Biochemist: The target is an aminoglycoside phosphotransferase domain-containing protein from the Terrabacteria group, and the site is a patch of helices and loops toward its C-terminal end.

The target sequence is MAENDGHGLQEQSVEWVKAQFDEPVEVKNVKPLTGATSSTLYELVVSKESLECSYVLRLFHKADWLAKEPDLAKHEATSLQYAEKMGLPTPHLIAYDETGEKSGIPSVLMSKMPGSVVLQPSNDEIWLDQLAAALAMLHQKDATEFPYEYSPYNDAFLLEKPTWSKVQNDWMRAFYIVSGSRAVSRECLIHRDFHPANVLWENRQVSAIVDWVNACRGPAGIDVGHCRVNLAQMYGISVANDFLAAYERYAGSNFTYDPYWDLVSLTDILDGSPTVYPGWKAFGMKGLSNELVRHRLDDYLLSLLDRFDDF

The starting 70-residue minibinder is MKKSFDSDDDFLKAAKEILELMLDLLSKIEEVRSSSPPDAKEQIEKLADNLSDAIEYLEEVIEDYEKSKS

Structure prediction before any mutation:
């Protein structure tokens, strides 16, 4: 039988959650958070004598991901503690079970942050500006003591010519560039998964940055590039460019743009034919289709190669 | 409708060509948006939104037709 992932919250996990509190509690209103991709998220209400608080429980259920990265729960827990210590707006770590021996599945329990994902803001310019400011703030934090280091997700040397693309030879050129000499970059704290669906808003201000599973020491350009490739798919190239300009204004002399990191970020998202990320539709994004995303990625690639040639 | 030689393939080819034109048109509209005066920007955004919805619809039509004929 395949692993029993994603079926609802097991009793062992519920008992583990209860055990994290000093007094008897009731776990109620267990609600899966839809739109999740690589892990399973639940919102939980924990009740003590009629006082209720909400929490988020992440389960790392995918065996192939755990085989490659067996310490995912510890990684997220370490990232949450470090980000909080640095004053970043992050969930508060309650507990984690690295191996799943106690909870049944490697797990992280954290506070539920206020706010909501906003993908269609009423004022795009302010929204984009504040998104860039949040990332620039993150990259100003000292990461000297953070124990996880950056490496790319894909080996571009091993990527195959993308048959879905109208500009396959330009993709092959990008793979060649990415496989070559790494651009010089200063290390900082990076999130590795920063994009609009991982930022929460309350009262039209950023209230939290979430999904810290992959945080590490590394080049700011990879975080900037990851956000830009998401924006290019969702809104088109001009929004991705406006984000870079806004980020540069906030980062100032601490950031030196190199299109190399945009190409790495772009090649890092390749896994077969691109499709609309389900999370965007789950958060209410409309007007996206697989062919539009593919067309936008081709256009974005060409725009990056132009920057590289001019650089 | 009753089957005919190549009529389904001719439809799909034409539909995919229309999709490509719409994708190219959307890219050009988005370029114009970035340079639009403030009082026209909202109207250009509406045009882009309507076109992206039409693109999504046409892609669904193509996918549904391919499933029914494969």
């Amino acid at each position: 039988m395949a692993e029993n992932d994603g079926h609802g919250l097991q009793e062992q996990s519920v008992e583990w959650v209860k055990a994290q509190f000093d007094e008897p509690v009731e776990v109620k209103n267990v609600k899966p958070l839809t739109g999740a991709t690589s892990s399973t998220l639940y919102e939980l209400v924990v009740s003590k004598e009629s006082l209720e608080c909400s929490y988020v429980l992440r389960l790392f259920h995918k065996a192939d991901w755990l085989a490659k990265e067996p310490d995912l729960a510890k990684h997220e827990a370490t990232s949450l503690q470090y980000a909080e210590k640095m004053g970043l707006p992050t969930p508060h770590l309650i507990a984690y079970d690295e191996t799943g021996e106690k909870s049944g599945i490697p797990s992280v329990l954290m506070s539920k942050m206020p706010g909501s994902v906003v993908l269609q803001p009423s004022n795009d310019e302010i929204w984009l500006d504040q998104l860039a400011a949040a990332l620039a703030m993150l990259h100003q934090k000292d990461a000297t003591e953070f124990p996880y280091e950056y490496s790319p997700y894909n080996d571009a040397f091993l990527l195959e010519k993308p048959t879905w693309s109208k500009v396959q030879n330009d993709w092959m050129r990008a793979f060649y560039i990415v496989s070559g000499s790494r651009a010089v970059s200063r290390e900082c704290l990076i999130h590795r998964d920063f994009h609009p669906a991982n930022v929460l808003w309350e009262n039209r201000q950023v209230s939290a940055i979430v999904d810290w599973v992959n945080a590490c020491r590394g080049p700011a350009g990879i975080d900037v590039g990851h956000c830009r490739v998401n924006l290019a798919q969702m809104y088109g190239i001009s929004v991705a460019n406006d984000f870079l300009a806004a980020y540069e204004r906030y980062a100032g002399s601490n950031f030196t743009y190199d299109p190399y990191w945009d190409l790495v970020s772009l090649t890092d998202i390749l896994d077969g034919s691109p499709t609309v990320y389900p999370g965007w539709k789950a958060f209410g994004m409309k007007g996206l289709s697989n062919e539009l995303v593919r067309h936008r990625l081709d256009d974005y690639l060409l725009s990056l190669l132009d920057r590289f040639d001019d650089f | 409708m009753k089957k005919s030689f190549d009529s389904d393939d001719d439809f799909l080819k034409a539909a995919k060509e229309i999709l490509e034109l719409m994708l190219d048109l959307l890219s050009k509209i988005e370029e114009v948006r970035s340079s639009s005066p403030p009082d026209a920007k909202e109207q250009i955004e509406k045009l882009a939104d309507n076109l992206s919805d039409a693109i999504e619809y046409l892609e669904e039509v193509i996918e549904d037709y391919e499933k029914s004929k494969s």

Structural biologist: Structures and binding effects alike are predictions here, and may be mistaken.

Biochemist: What does p.Glu20Trp do in the binder's first helix?

Structural biologist: Glu20 forms a salt bridge with target Lys166, though it also lies near the like-charged Glu291. The variant ranks lower. It has no reliable docked position; the lost charge pair or the indole's bulk may be responsible.

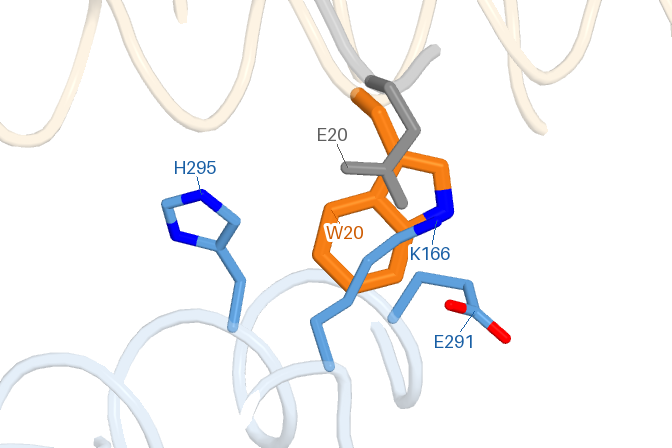
The p.Glu20Trp site with target Lys166, Glu291 and His295, showing the old side chain in gray, the new in orange and target residues in blue. These views use one predicted model apiece and draw its polar contacts as dashes; the discussion ignores those that don't recur across predictions.

Biochemist: And p.Glu20Tyr?

Structural biologist: This removes the same salt bridge and is also a predicted loss. Placement is again uncertain. Neither aromatic ring offers a negative charge, suggesting that Lys166 prefers an acidic partner.

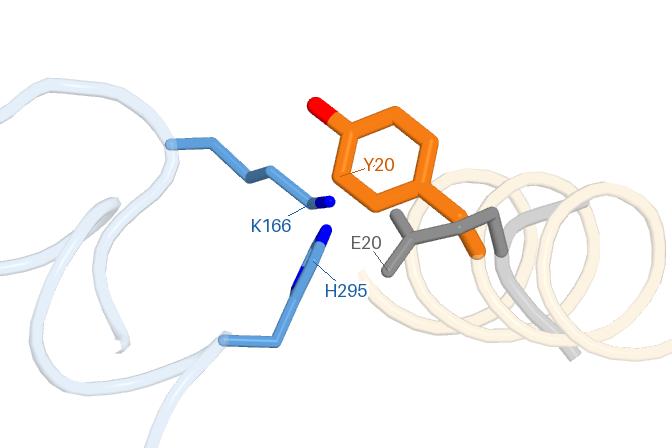
The p.Glu20Tyr site with target Lys166 and His295.

Biochemist: What about p.Leu23Glu?

Structural biologist: Leu23, in the first helix, rests against target Glu291, Leu292 and His295. Glutamate underperforms in silico. Its contacts cannot be trusted, but a carboxylate is probably a poor substitute for hydrocarbon beside a leucine and another acid.

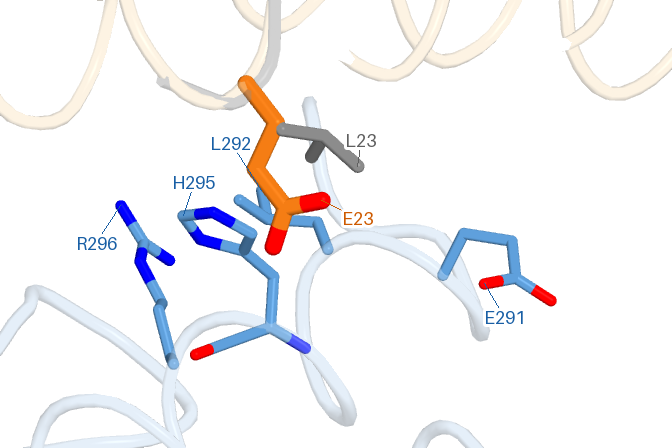
The p.Leu23Glu variant laid onto the earlier pose, with target Glu291, Leu292, His295 and Arg296.

Biochemist: How does p.Leu23Tyr/p.Glu59Lys fare?

Structural biologist: Besides Leu23, this replaces Glu59 in the second helix, which hydrogen bonds to target Ser289 and the backbone of Asn290 and Glu291, close to Glu291's own charge. The pair ranks lower. No dependable arrangement emerges, and neither replacement can be blamed individually.

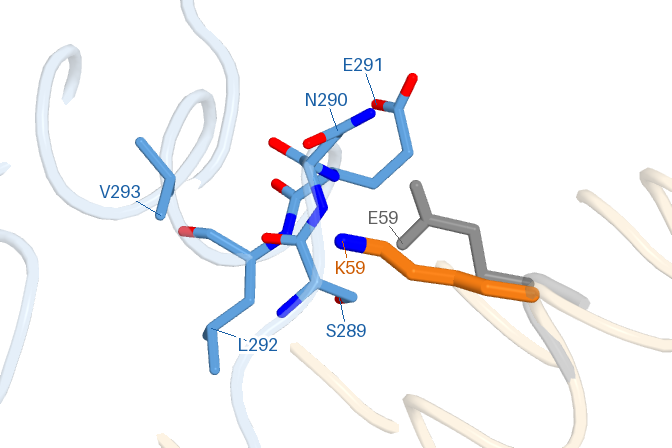
The p.Glu59Lys site in the variant laid onto the earlier pose, with target Ser289 through Val293.

Biochemist: What happens with p.Glu59Asp?

Structural biologist: It shortens that same hydrogen-bonding acid, giving a predicted gain and a new working design. Asp59 still bonds to Ser289 and the Glu291 backbone, without the close approach of like charges. A shorter reach may preserve useful bonds while easing repulsion. Binder Arg33 also picks up a hydrogen bond to the backbone of target Tyr235.

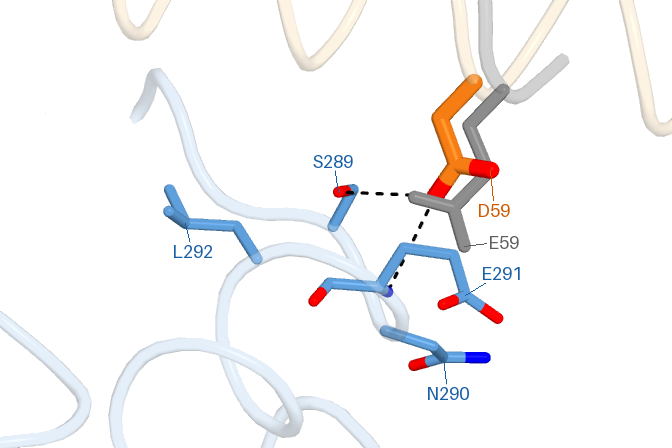
The p.Glu59Asp site with target Ser289, Asn290, Glu291 and Leu292.

Biochemist: Next to consider is p.Glu56Gln.

Structural biologist: Glu56, in the second helix, lies along target Gly287 and Leu288 and hydrogen bonds to the Gly287 backbone. The ranking is essentially level, so glutamate stays. Gln56 keeps those contacts and adds a bond to the Leu288 backbone, while binder Arg33 loses its bond to Tyr235. Charge seems dispensable here, plausibly because an amide can also bond to backbone.

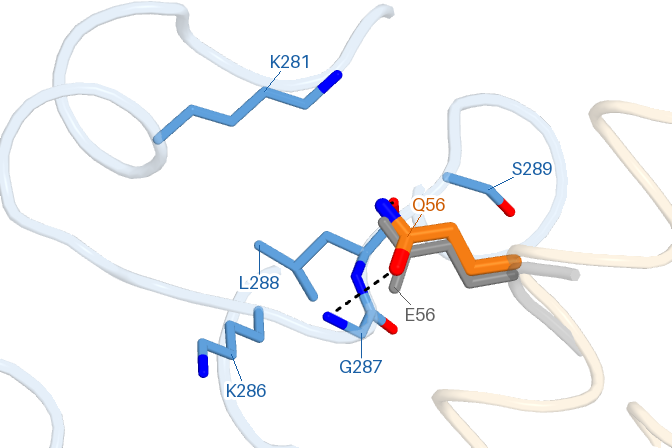
The p.Glu56Gln site with target Lys281 and Lys286 through Ser289.

Biochemist: What does p.Leu23Arg give?

Structural biologist: In the working design, Leu23 nestles against target Leu292 and His295, with its backbone hydrogen bonded to His295. The predicted loss is large. The complex is too uncertain to interpret, although a long, charged side chain is unlikely to reproduce leucine's compact, nonpolar fit.

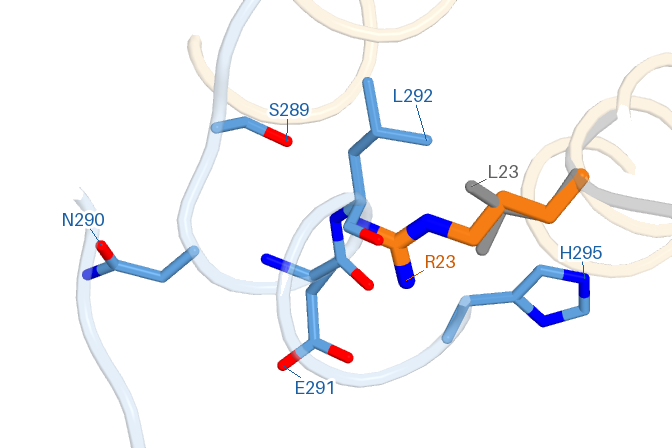
The p.Leu23Arg variant laid onto the earlier pose, with target Ser289 through Leu292 and His295.

Biochemist: And p.Glu30Asp?

Structural biologist: Glu30, in the first helix, makes a salt bridge with target Arg296. Aspartate outperforms it in silico and is carried forward. The bridge disappears, Asp30 only grazes target Tyr235, Gly236 and Ser238, and binder Asp59 loses its bond to the Glu291 backbone. These contacts do not explain the improvement.

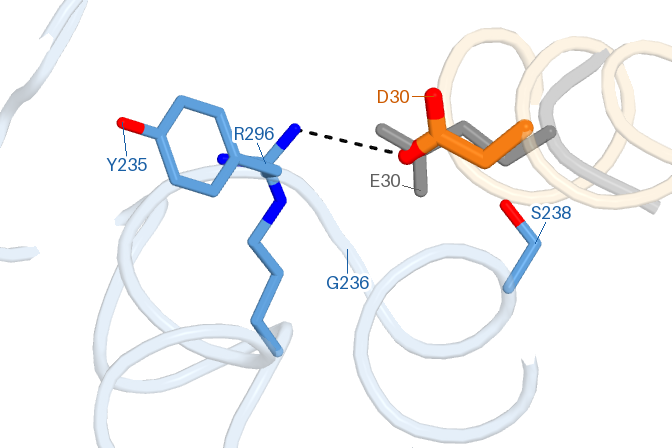
The p.Glu30Asp site with target Tyr235, Gly236, Ser238 and Arg296.

Biochemist: Where does p.Asp59His land?

Structural biologist: Asp59 hydrogen bonds to target Ser289 and touches Glu291. With histidine the design ranks far lower, and its docking becomes unreliable. Since both acids can bond to Ser289, I infer that this spot suits a carboxylate better than a bulkier ring.

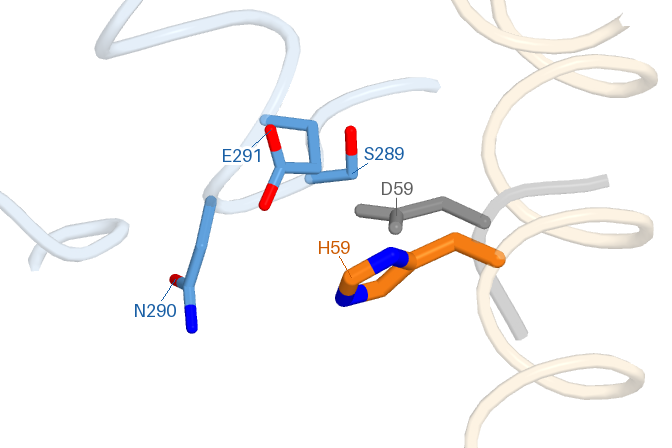
The p.Asp59His site with target Ser289, Asn290 and Glu291.

Biochemist: What about p.Ser34Gly?

Structural biologist: Ser34, in the first helix, just brushes target Ser238. This step makes no appreciable predicted difference and is not kept. Gly34 has the same faint contact, so the hydroxyl apparently contributes little.

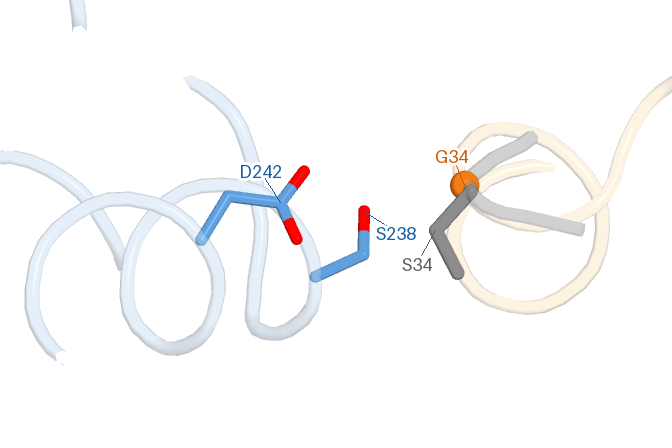
The p.Ser34Gly site with target Ser238 and Asp242.

Biochemist: How does p.Glu45Ser compare?

Structural biologist: Glu45, in the second helix, sits near another acid, target Asp124. The serine variant ranks higher and becomes the working design. Ser45 scarcely reaches Asp124, so relief of repulsion is a likely reason. Other shifts could matter too: binder Lys41 gains a salt bridge with target Asp242, and binder Asp30 meets Ile237, while binder Glu20 fits less closely against Lys166.

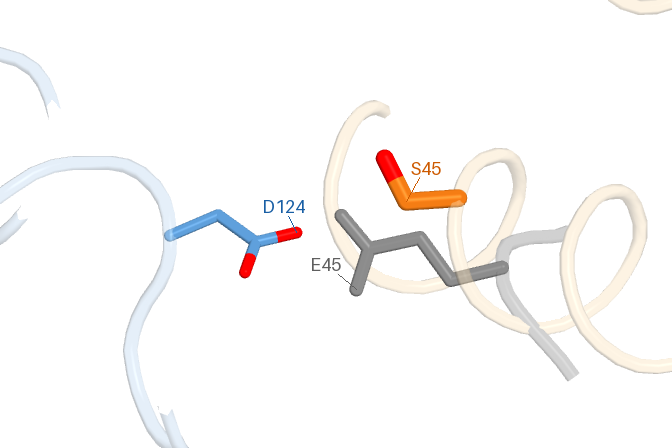
The p.Glu45Ser site with target Asp124.

Biochemist: And p.Ser34Gly/p.Ser52Ala?

Structural biologist: Ser34 still skims target Ser238, while Ser52, in the second helix, leans on target Gly287. Together the replacements bring a predicted gain, and both are retained. Gly34 and Ala52 keep those contacts, and binder Asp30 loses its packing against Ile237. Alanine favors helices and may suit the close approach to a glycine. However, it is never tried alone, and Gly34 made no difference only in an earlier design, so the credit remains with the pair.

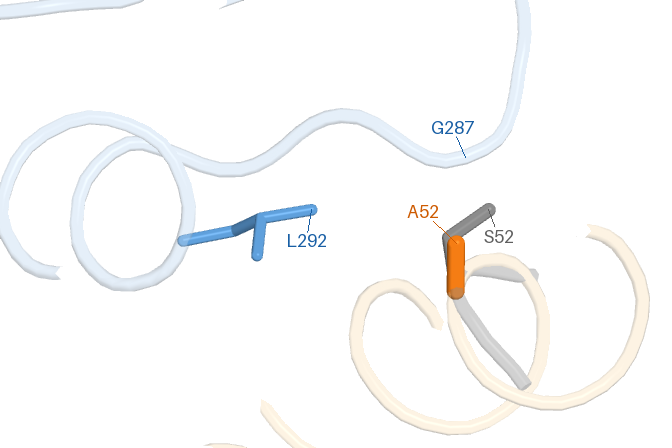
The p.Ser52Ala site with target Gly287 and Leu292.

Biochemist: What comes of p.Asp24Asn?

Structural biologist: Asp24, in the first helix, now has only a glancing contact with target His295. The variant performs about equally in silico, so aspartate remains. Asn24 is just as peripheral, which probably makes the charge unimportant.

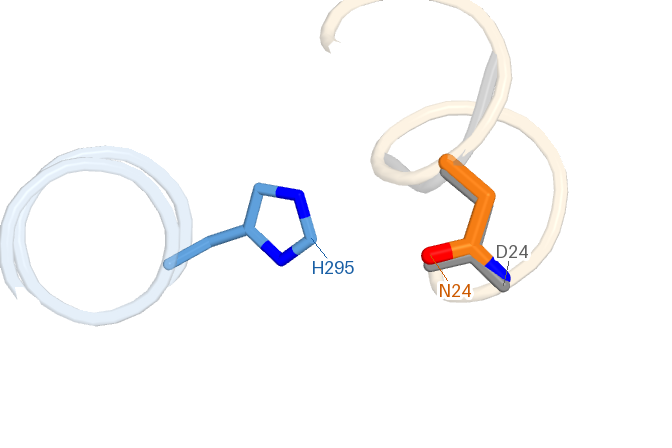
The p.Asp24Asn site with target His295.

Biochemist: What about p.Leu23Ser?

Structural biologist: Leu23 still lies against target Leu292 and His295, and exchanging it causes a large predicted loss. Ser23 keeps the His295 contact and backbone bond but cannot reach Leu292, which binder Ile55 now touches. Binder Asp59 also loses its Ser289 bond and Glu291 contact. Together with the other replacements here, this suggests a need for both leucine's size and its nonpolar character.

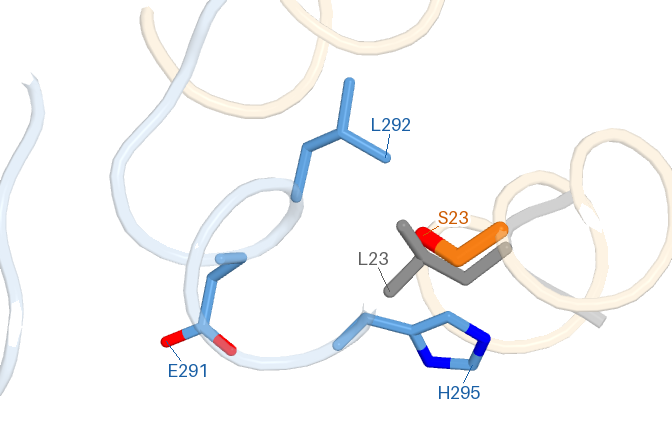
The p.Leu23Ser site with target Glu291, Leu292 and His295.

Biochemist: Which design comes out best overall?

Structural biologist: The one carrying p.Glu30Asp/p.Ser34Gly/p.Glu45Ser/p.Ser52Ala/p.Glu59Asp, which ranks far higher than the start and has a confidently predicted interface.

Its sequence is MKKSFDSDDDFLKAAKEILELMLDLLSKIDEVRGSSPPDAKEQISKLADNLADAIEYLDEVIEDYEKSKS

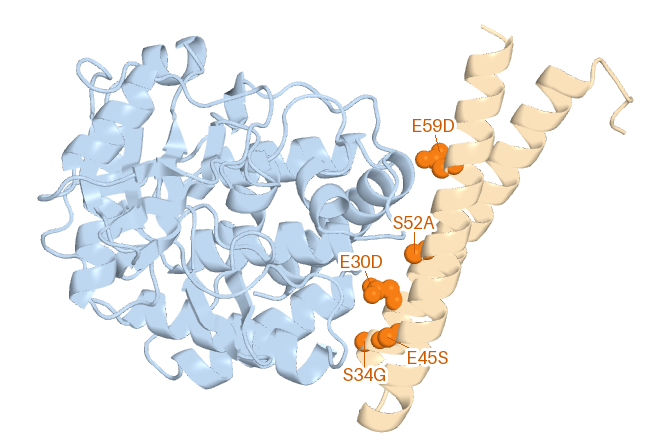
The final complex, with the target pale blue, the binder pale orange and side chains differing from the start as orange spheres.

Biochemist: So what does this target want from a binder?

Structural biologist: The predictions favor a nonpolar center, with binder Leu23 against target Leu292 and His295, flanked by Leu19 and Leu26. Along the target's loop, they favor a short acid at binder position 59 for Ser289, a small residue at 52 facing Gly287, and glutamate or glutamine at 56 for backbone bonding.

Polar contacts surround that center in the final model. Binder Glu20 pairs with target Lys166, binder Ser27 bonds to His295 and Asp299, binder Asp30 now bonds to Ser238 and the Ile237 backbone, and binder Arg33 and Lys41 pair with Asp242. Binder positions 24 and 34 tolerate the modest changes tried.

The predictions argue against charged or very small side chains at binder position 23, aromatics at 20, histidine at 59, and long acids that crowd target Asp124 or Glu291 from positions 45 and 59.